Client: What is the target, and where does the binder sit?

Consultant: It is a tetratricopeptide repeat protein from Actinokineospora, possibly just one domain of it. The site spans several helices and a loop, mixing acidic side chains with aromatic and aliphatic ones.

Client: Here is the target: MDPTSSNTDDGLLDSLLEAAHRHRLNGKPDRALTLLHQAISLGGEDRAYARATTADLLFSIGEVEGAREQLHFLRTETPVWSAPCQLVAEMAGDRGELPEALSWYDLALANLPEEDMAEMDGPNAGYCFANSLLNARNRVRRAMDRPLDDWDNMTIDFKDR

And here is the starting design, a 72-residue minibinder: LQEFIRAVEERIRELEARLAAVEAGTAGELSFYKKYRAEGMTVEEIIADLRRRIRRLKKHLAHLKRIALLKQ

Co-folded model of the target and the binder:
Amino acid sequence: MDPTSSNTDDGLLDSLLEAAHRHRLNGKPDRALTLLHQAISLGGEDRAYARATTADLLFSIGEVEGAREQLHFLRTETPVWSAPCQLVAEMAGDRGELPEALSWYDLALANLPEEDMAEMDGPNAGYCFANSLLNARNRVRRAMDRPLDDWDNMTIDFKDR
Amino acid sequence: LQEFIRAVEERIRELEARLAAVEAGTAGELSFYKKYRAEGMTVEEIIADLRRRIRRLKKHLAHLKRIALLKQ
């Protein structure tokens, strides 16, 4: 967590997301959206994070069509970024929209790079991104009383790591 | 979520300590090092693997913190 030169690009996204969230909490969604628009201009995975964040904000203020548009961009822009999809899933789950959350977890796993999934067979299996995604998805499926599937069965409980 | 973040942070610190020990030449009797050597890895390969694991965990940690931000 050293704030070195490697943090410059991550630092800008996170600075924009943090400032936007502060405006959101202060009841200033227009200012938050302005900052999120700037974050979308970063492109790549940063854009996907910004779109996911924008969608959640828009849902919270009743702008459903705009939120759906941002989610549409996430599904159709290439590549589909696994980690931002998890962000969408987490926020949908927080809103109580469990089928929607599960759909986004499935999309995140379907687009997970093979290198990330391979970490499940390695020494960081309990701590890796793939396992945190599997755990989050499993929690939603337990809440929906779904039978265990292959992804559920490969999940490592972080407490057993 | 916060429990996962703390676990990942602690794992990163553990791996950073391991890397430092290997780089300083003081890891020879440590069980993690013997395991790497039993797999046939050179010191340089061990350093590279530890750096890769740390880098990947740090990327994962940043992602978890972005989720945590929105849950505030």
């Amino acid at each position: 967590m050293d704030p070195t030169s490697s943090n410059t690009d991550d630092g800008l996204l996170d600075s924009l997301l943090e400032a936007a969230h502060r405006h959101r909490l202060n009841g200033k969604p227009d200012r938050a959206l302005t900052l999120l628009h700037q974050a979308i201009s970063l492109g790549g995975e940063d854009r996907a994070y910004a779109r996911a964040t924008t969608a959640d904000l828009l849902f919270s203020i009743g702008e459903v069509e705009g939120a759906r548009e941002q989610l549409h961009f996430l599904r159709t822009e290439t590549p589909v970024w696994s980690a931002p999809c998890q962000l969408v899933a987490e926020m949908a789950g927080d809103r109580g929209e469990l089928p929607e959350a599960l759909s986004w977890y499935d999309l995140a796993l379907a687009n997970l790079p093979e290198e990330d999934m391979a970490e499940m067979d390695g020494p960081n299996a309990g701590y890796c991104f793939a396992n945190s995604l599997l755990n989050a998805r499993n929690r939603v499926r337990r809440a929906m009383d779904r039978p265990l599937d292959d992804w559920d069965n490969m999940t490592i409980d972080f407490k057993d790591r | 979520l916060q429990e996962f973040i703390r676990a990942v942070e602690e794992r990163i610190r553990e791996l950073e300590a391991r890397l430092a020990a290997v780089e300083a030449g003081t890891a020879g009797e440590l069980s993690f090092y013997k395991k790497y050597r039993a797999e046939g890895m050179t010191v340089e390969e061990i350093i590279a693997d530890l750096r890769r694991r740390i880098r990947r965990l740090k990327k994962h940690l940043a992602h978890l913190k972005r989720i945590a931000l929105l849950k505030q």

Consultant: Its first and third helices face the target. All the structures and binding outcomes we discuss come from computation, and none from measurement.

Client: Each round edits the incumbent, the best design so far. What does A to V at position 7 do?

Consultant: Predicted affinity is essentially unchanged, so the starting design stays. In the binder's first helix, A7 rests against the target's Y127, and the larger valine does the same without finding another partner.

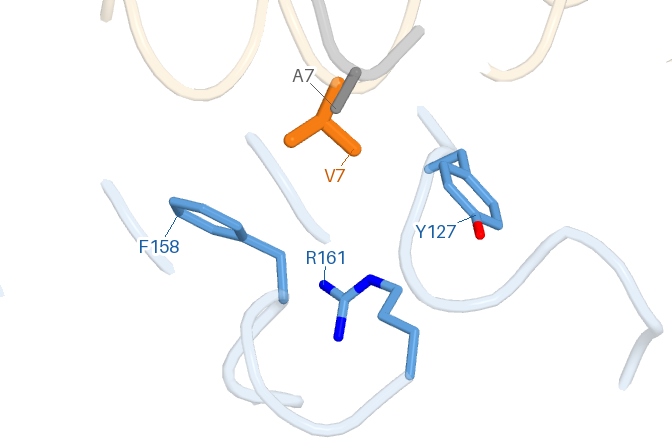
A to V at position 7, with the old side chain gray, the new one orange, and target residues Y127, F158 and R161 blue. In every panel, a dashed line is a polar contact in that particular model; the text follows the consensus of the predictions, so the two can differ.

Client: How about L to I at position 69 with L to F at position 70?

Consultant: The pair leaves predicted affinity about level and is not kept. Near the end of the third helix, I69 still meets the target's E18 and H21 but loses L17. F70 keeps the target's M91 while giving up T53 and L87. This end seems to tolerate looser hydrophobic packing.

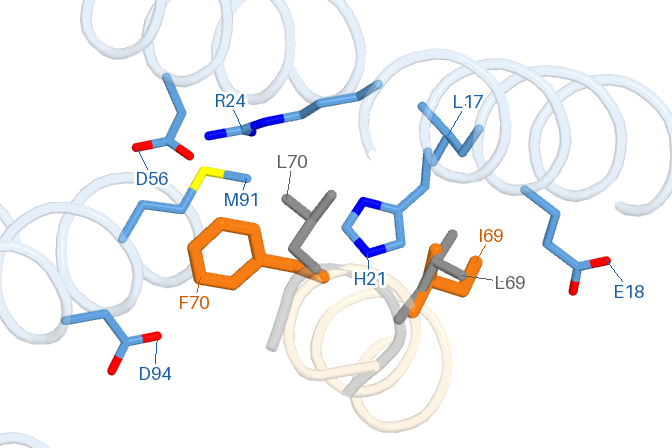
L to I at position 69 and L to F at position 70, with target residues including L17, E18, H21 and M91.

Client: And H to D at position 63, in the same helix?

Consultant: That is predicted to destabilize the complex, so it is dropped. The binder's H63 hydrogen-bonds to the target's Y49 and Q86 and lies against A83 and F129. Aspartate retains the Y49 bond and the A83 contact, loses Q86 and F129, and brings negative charge near the target's E45. Repulsion may contribute to the loss.

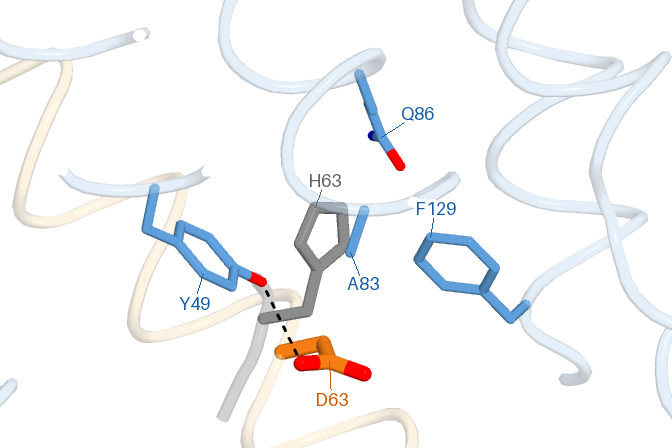
H to D at position 63, with target residues Y49, A83, Q86 and F129.

Client: What happens with R to K at position 56?

Consultant: Predicted affinity is higher, and this becomes the incumbent. From the third helix, R56 forms salt bridges with the target's E115, D116 and E119. Lysine preserves those to E115 and D116 and simply leans on E119. Positive charge suits this acidic patch, but the contacts do not explain why lysine comes out ahead.

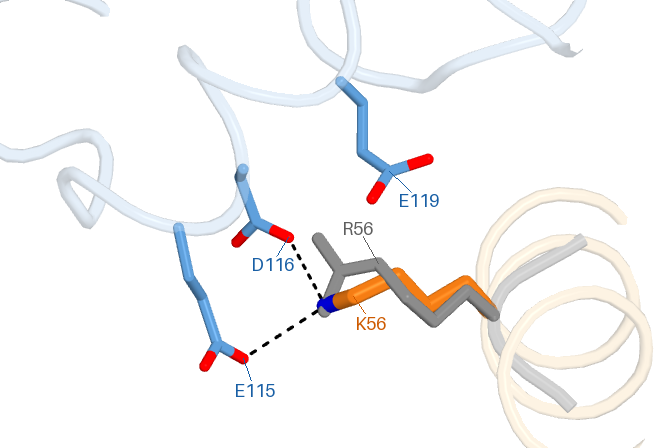
R to K at position 56, with target residues E115, D116 and E119.

Client: What about K to E at position 56 plus R to K at position 66?

Consultant: Predicted affinity is far lower, and the incumbent stands. E56 forfeits the salt bridges and puts an acid beside the target's E119. Further along the helix, K66 keeps arginine's contacts with the target's D14 and Y49 but loses D10 and L17. The binder's R11 and R52 also lose polar links. Charge reversal is a plausible cause, though the replacements are not separated here.

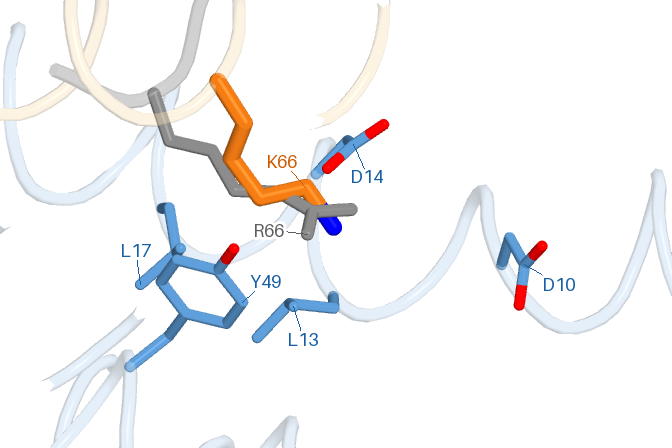
R to K at position 66, with target residues D10, L13, D14, L17 and Y49.

Client: And K to V at position 56 alone?

Consultant: Valine is predicted to destabilize the complex and is not carried forward. Short and uncharged, it makes no lasting target contact where lysine pairs with E115 and D116. That suggests the salt bridges matter, since merely removing them is costly even without repulsion.

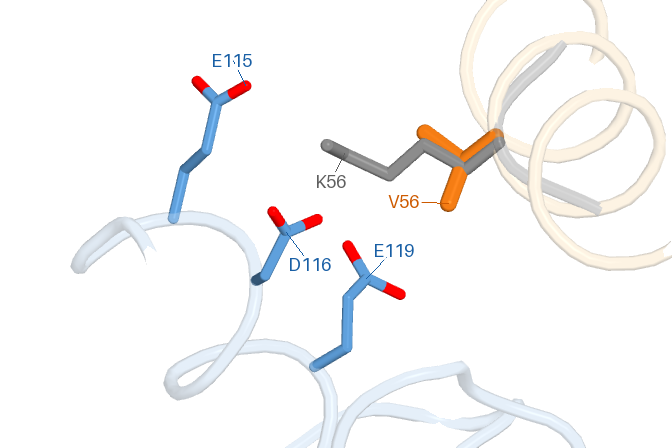
K to V at position 56, with target residues E115, D116 and E119.

Client: How does R to I at position 55 fare?

Consultant: Predicted affinity hardly moves, so the incumbent remains. Neighbors on a helix point in different directions, and neither side chain at 55 steadily engages the target. The binder's R53 gains a salt bridge to the target's E119, with no evident benefit.

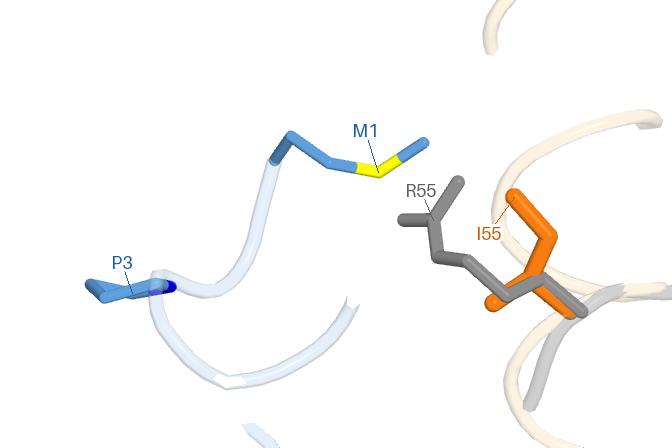
R to I at position 55, with target residues M1 and P3.

Client: What of F to L at position 4 with R to Q at position 53?

Consultant: Together they are predicted to stabilize the complex, and both join K56 in the new incumbent. In the first helix, L4 keeps phenylalanine's contact with the target's F158 but leaves Y127, which the binder's A7 now touches. In the third, R53 lies against the target's P123, whereas Q53 hydrogen-bonds to N124 in that loop. An amide suits an asparagine partner, but this round cannot apportion the credit.

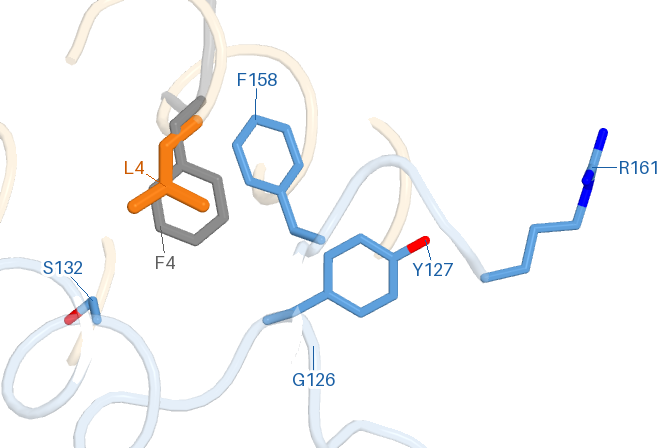
F to L at position 4, with target residues including Y127, S132 and F158.

Client: What does H to A at position 63 give?

Consultant: About the same predicted affinity, and histidine stays. Alanine gives up the hydrogen bonds and only grazes the target's Y49, A83 and Q86. Histidine's contacts therefore look dispensable, which points to aspartate's charge as the likelier reason for its earlier penalty.

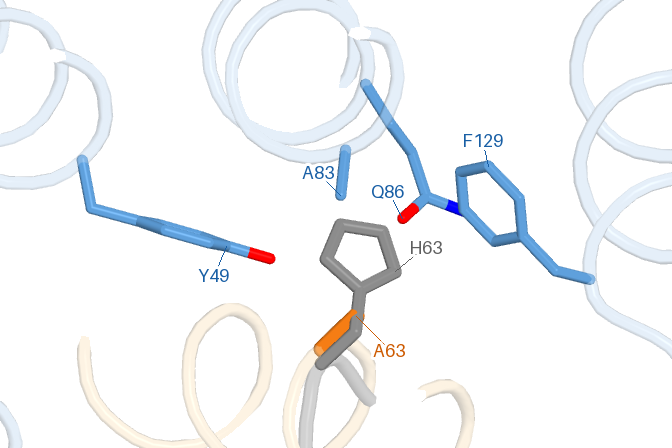
H to A at position 63, with target residues Y49, A83, Q86 and F129.

Client: And L to F at position 4?

Consultant: The reversal is predicted to be roughly neutral, so L4 remains. Phenylalanine reaches the target's Y127 and S132 as well as F158, while the binder's A7 loses Y127. Since either hydrophobic residue serves, the earlier gain probably owes more to Q53.

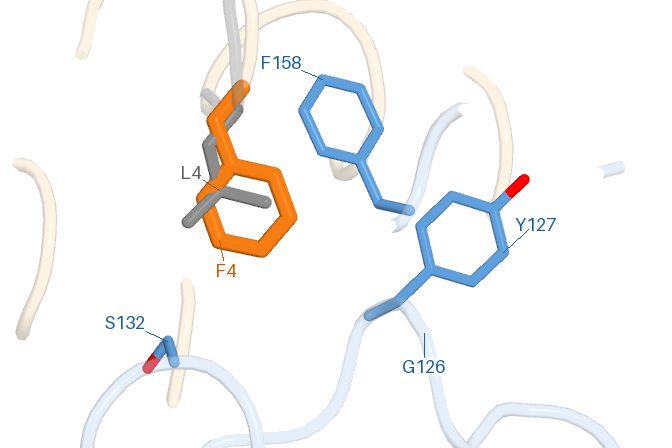
L to F at position 4, with target residues G126, Y127, S132 and F158.

Client: What about K to N at position 56 and H to W at position 60?

Consultant: Predicted affinity is lower, and neither is kept. N56 loses the salt bridges and just brushes the target's E119. A helical turn away, H60 hydrogen-bonds to the target's S132 and the backbone of Y127 and F129. The bulkier tryptophan sits against D116 and F129 without those bonds. Losing the charge at 56 could suffice, so tryptophan's own cost is uncertain.

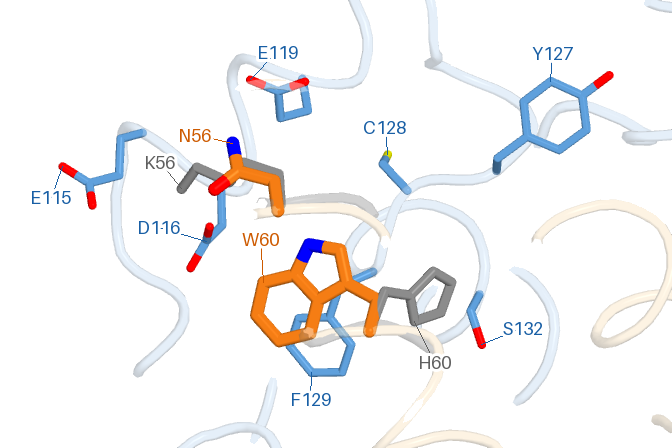
K to N at position 56 and H to W at position 60, with target residues including E115, D116, E119, Y127, F129 and S132.

Client: How about Y to H at position 33 with H to A at position 63?

Consultant: There is no clear change in predicted affinity, and the incumbent holds. Position 33, in the second helix, has no sustained target contact with either residue. A63 again only skims the target's Y49, A83 and Q86, consistent with alanine's result alone.

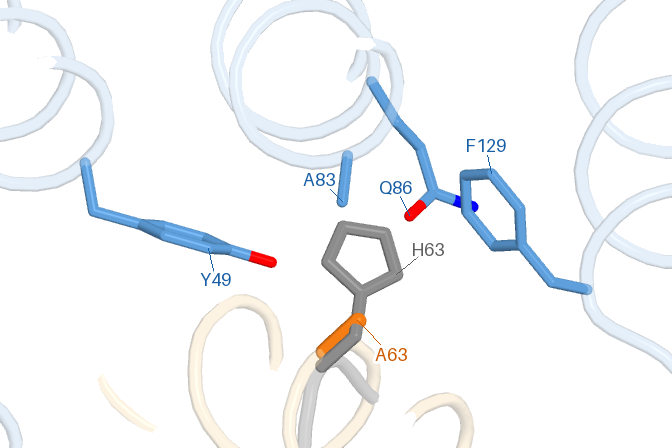
H to A at position 63, with target residues Y49, A83, Q86 and F129.

Client: And E to D at position 3?

Consultant: It is predicted neither to stabilize nor to destabilize the complex appreciably, so E3 stays. At the start of the first helix, the shorter acid keeps the salt bridge to the target's K159 but loses contact with F158, which apparently contributes little here.

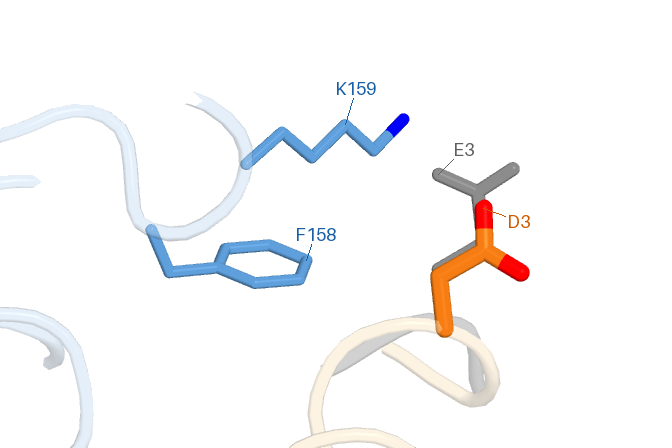
E to D at position 3, with target residues F158 and K159.

Client: What does K to R at position 59 do?

Consultant: Predicted affinity stays comparable, and the replacement is not adopted. In the third helix, K59 scarcely reaches the target's E45, while the longer arginine forms a salt bridge with it. Such a pairing may only repay the cost of shedding water and fixing a flexible side chain.

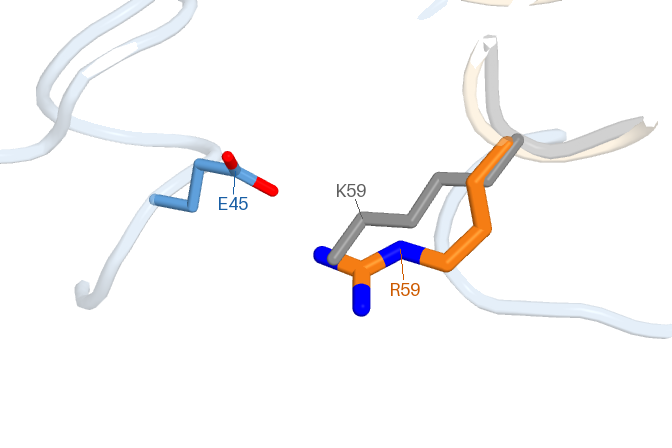
K to R at position 59, with target residue E45.

Client: What about L to F at position 4 plus K to R at position 56?

Consultant: Predicted affinity is similar, leaving the incumbent in place. F4 regains the target's Y127 and S132. R56 adds a salt bridge to E119 and a hydrogen bond to the E115 backbone. This design differs from the start only by Q53, further suggesting that glutamine helps and that lysine's advantage over arginine depends on context.

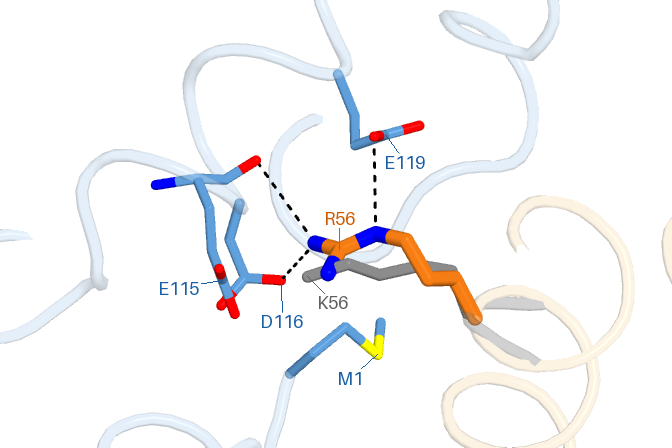
K to R at position 56, with target residues including E115, D116 and E119.

Client: And I to L at position 67?

Consultant: The swap makes little difference to predicted affinity and is not kept. Late in the third helix, I67 nestles against the target's Q86, L87 and E90. Leucine loses Q86 but holds the others, so either aliphatic shape seems adequate.

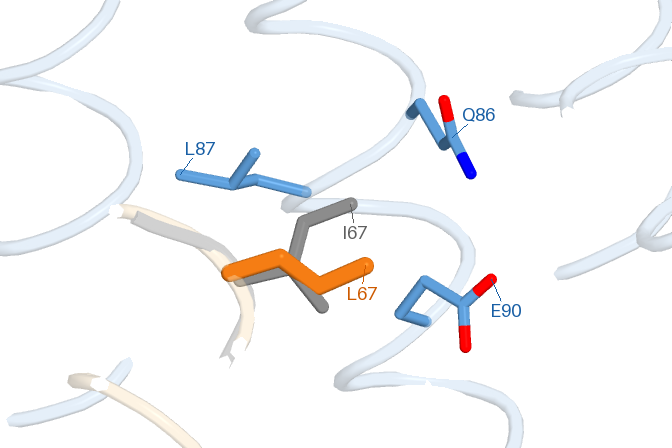
I to L at position 67, with target residues Q86, L87 and E90.

Client: Which design is best overall?

Consultant: The one combining F to L at position 4, R to Q at position 53 and R to K at position 56. Its predicted affinity is far higher than the starting design's, and its modelled interface is confident. The sequence is: LQELIRAVEERIRELEARLAAVEAGTAGELSFYKKYRAEGMTVEEIIADLRRQIRKLKKHLAHLKRIALLKQ

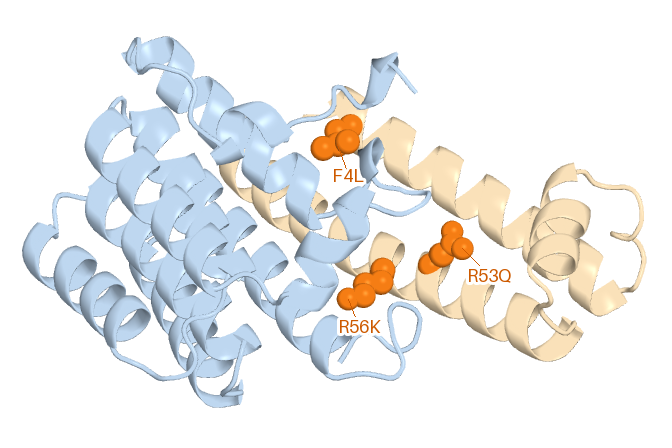
The whole final complex, with the target pale blue, the binder pale orange, and side chains that differ from the start as orange spheres.

Client: So what does this target want from a binder?

Consultant: The predictions favor a long, positively charged side chain at binder position 56, facing the target's E115 and D116, and probably glutamine at 53, beside N124. They accept leucine or phenylalanine at 4 against F158, alanine or valine at 7 against Y127, and either acid at 3 near K159.

The modelled interface also rests on the binder's H60, hydrogen-bonded around the target's F129, and R66, paired with D10 and D14, though neither is varied alone. Hydrophobic residues at 67, 69 and 70 cover the target's L17, L87 and M91, with some freedom of shape. The binder's R11, L57 and K71 make contacts but go untested.

The predictions argue against acidic or short neutral residues at 56, and against aspartate at 63, where histidine or alanine serves. Extra contacts alone do not guarantee higher predicted affinity, and matching this site's negative charge appears to matter more.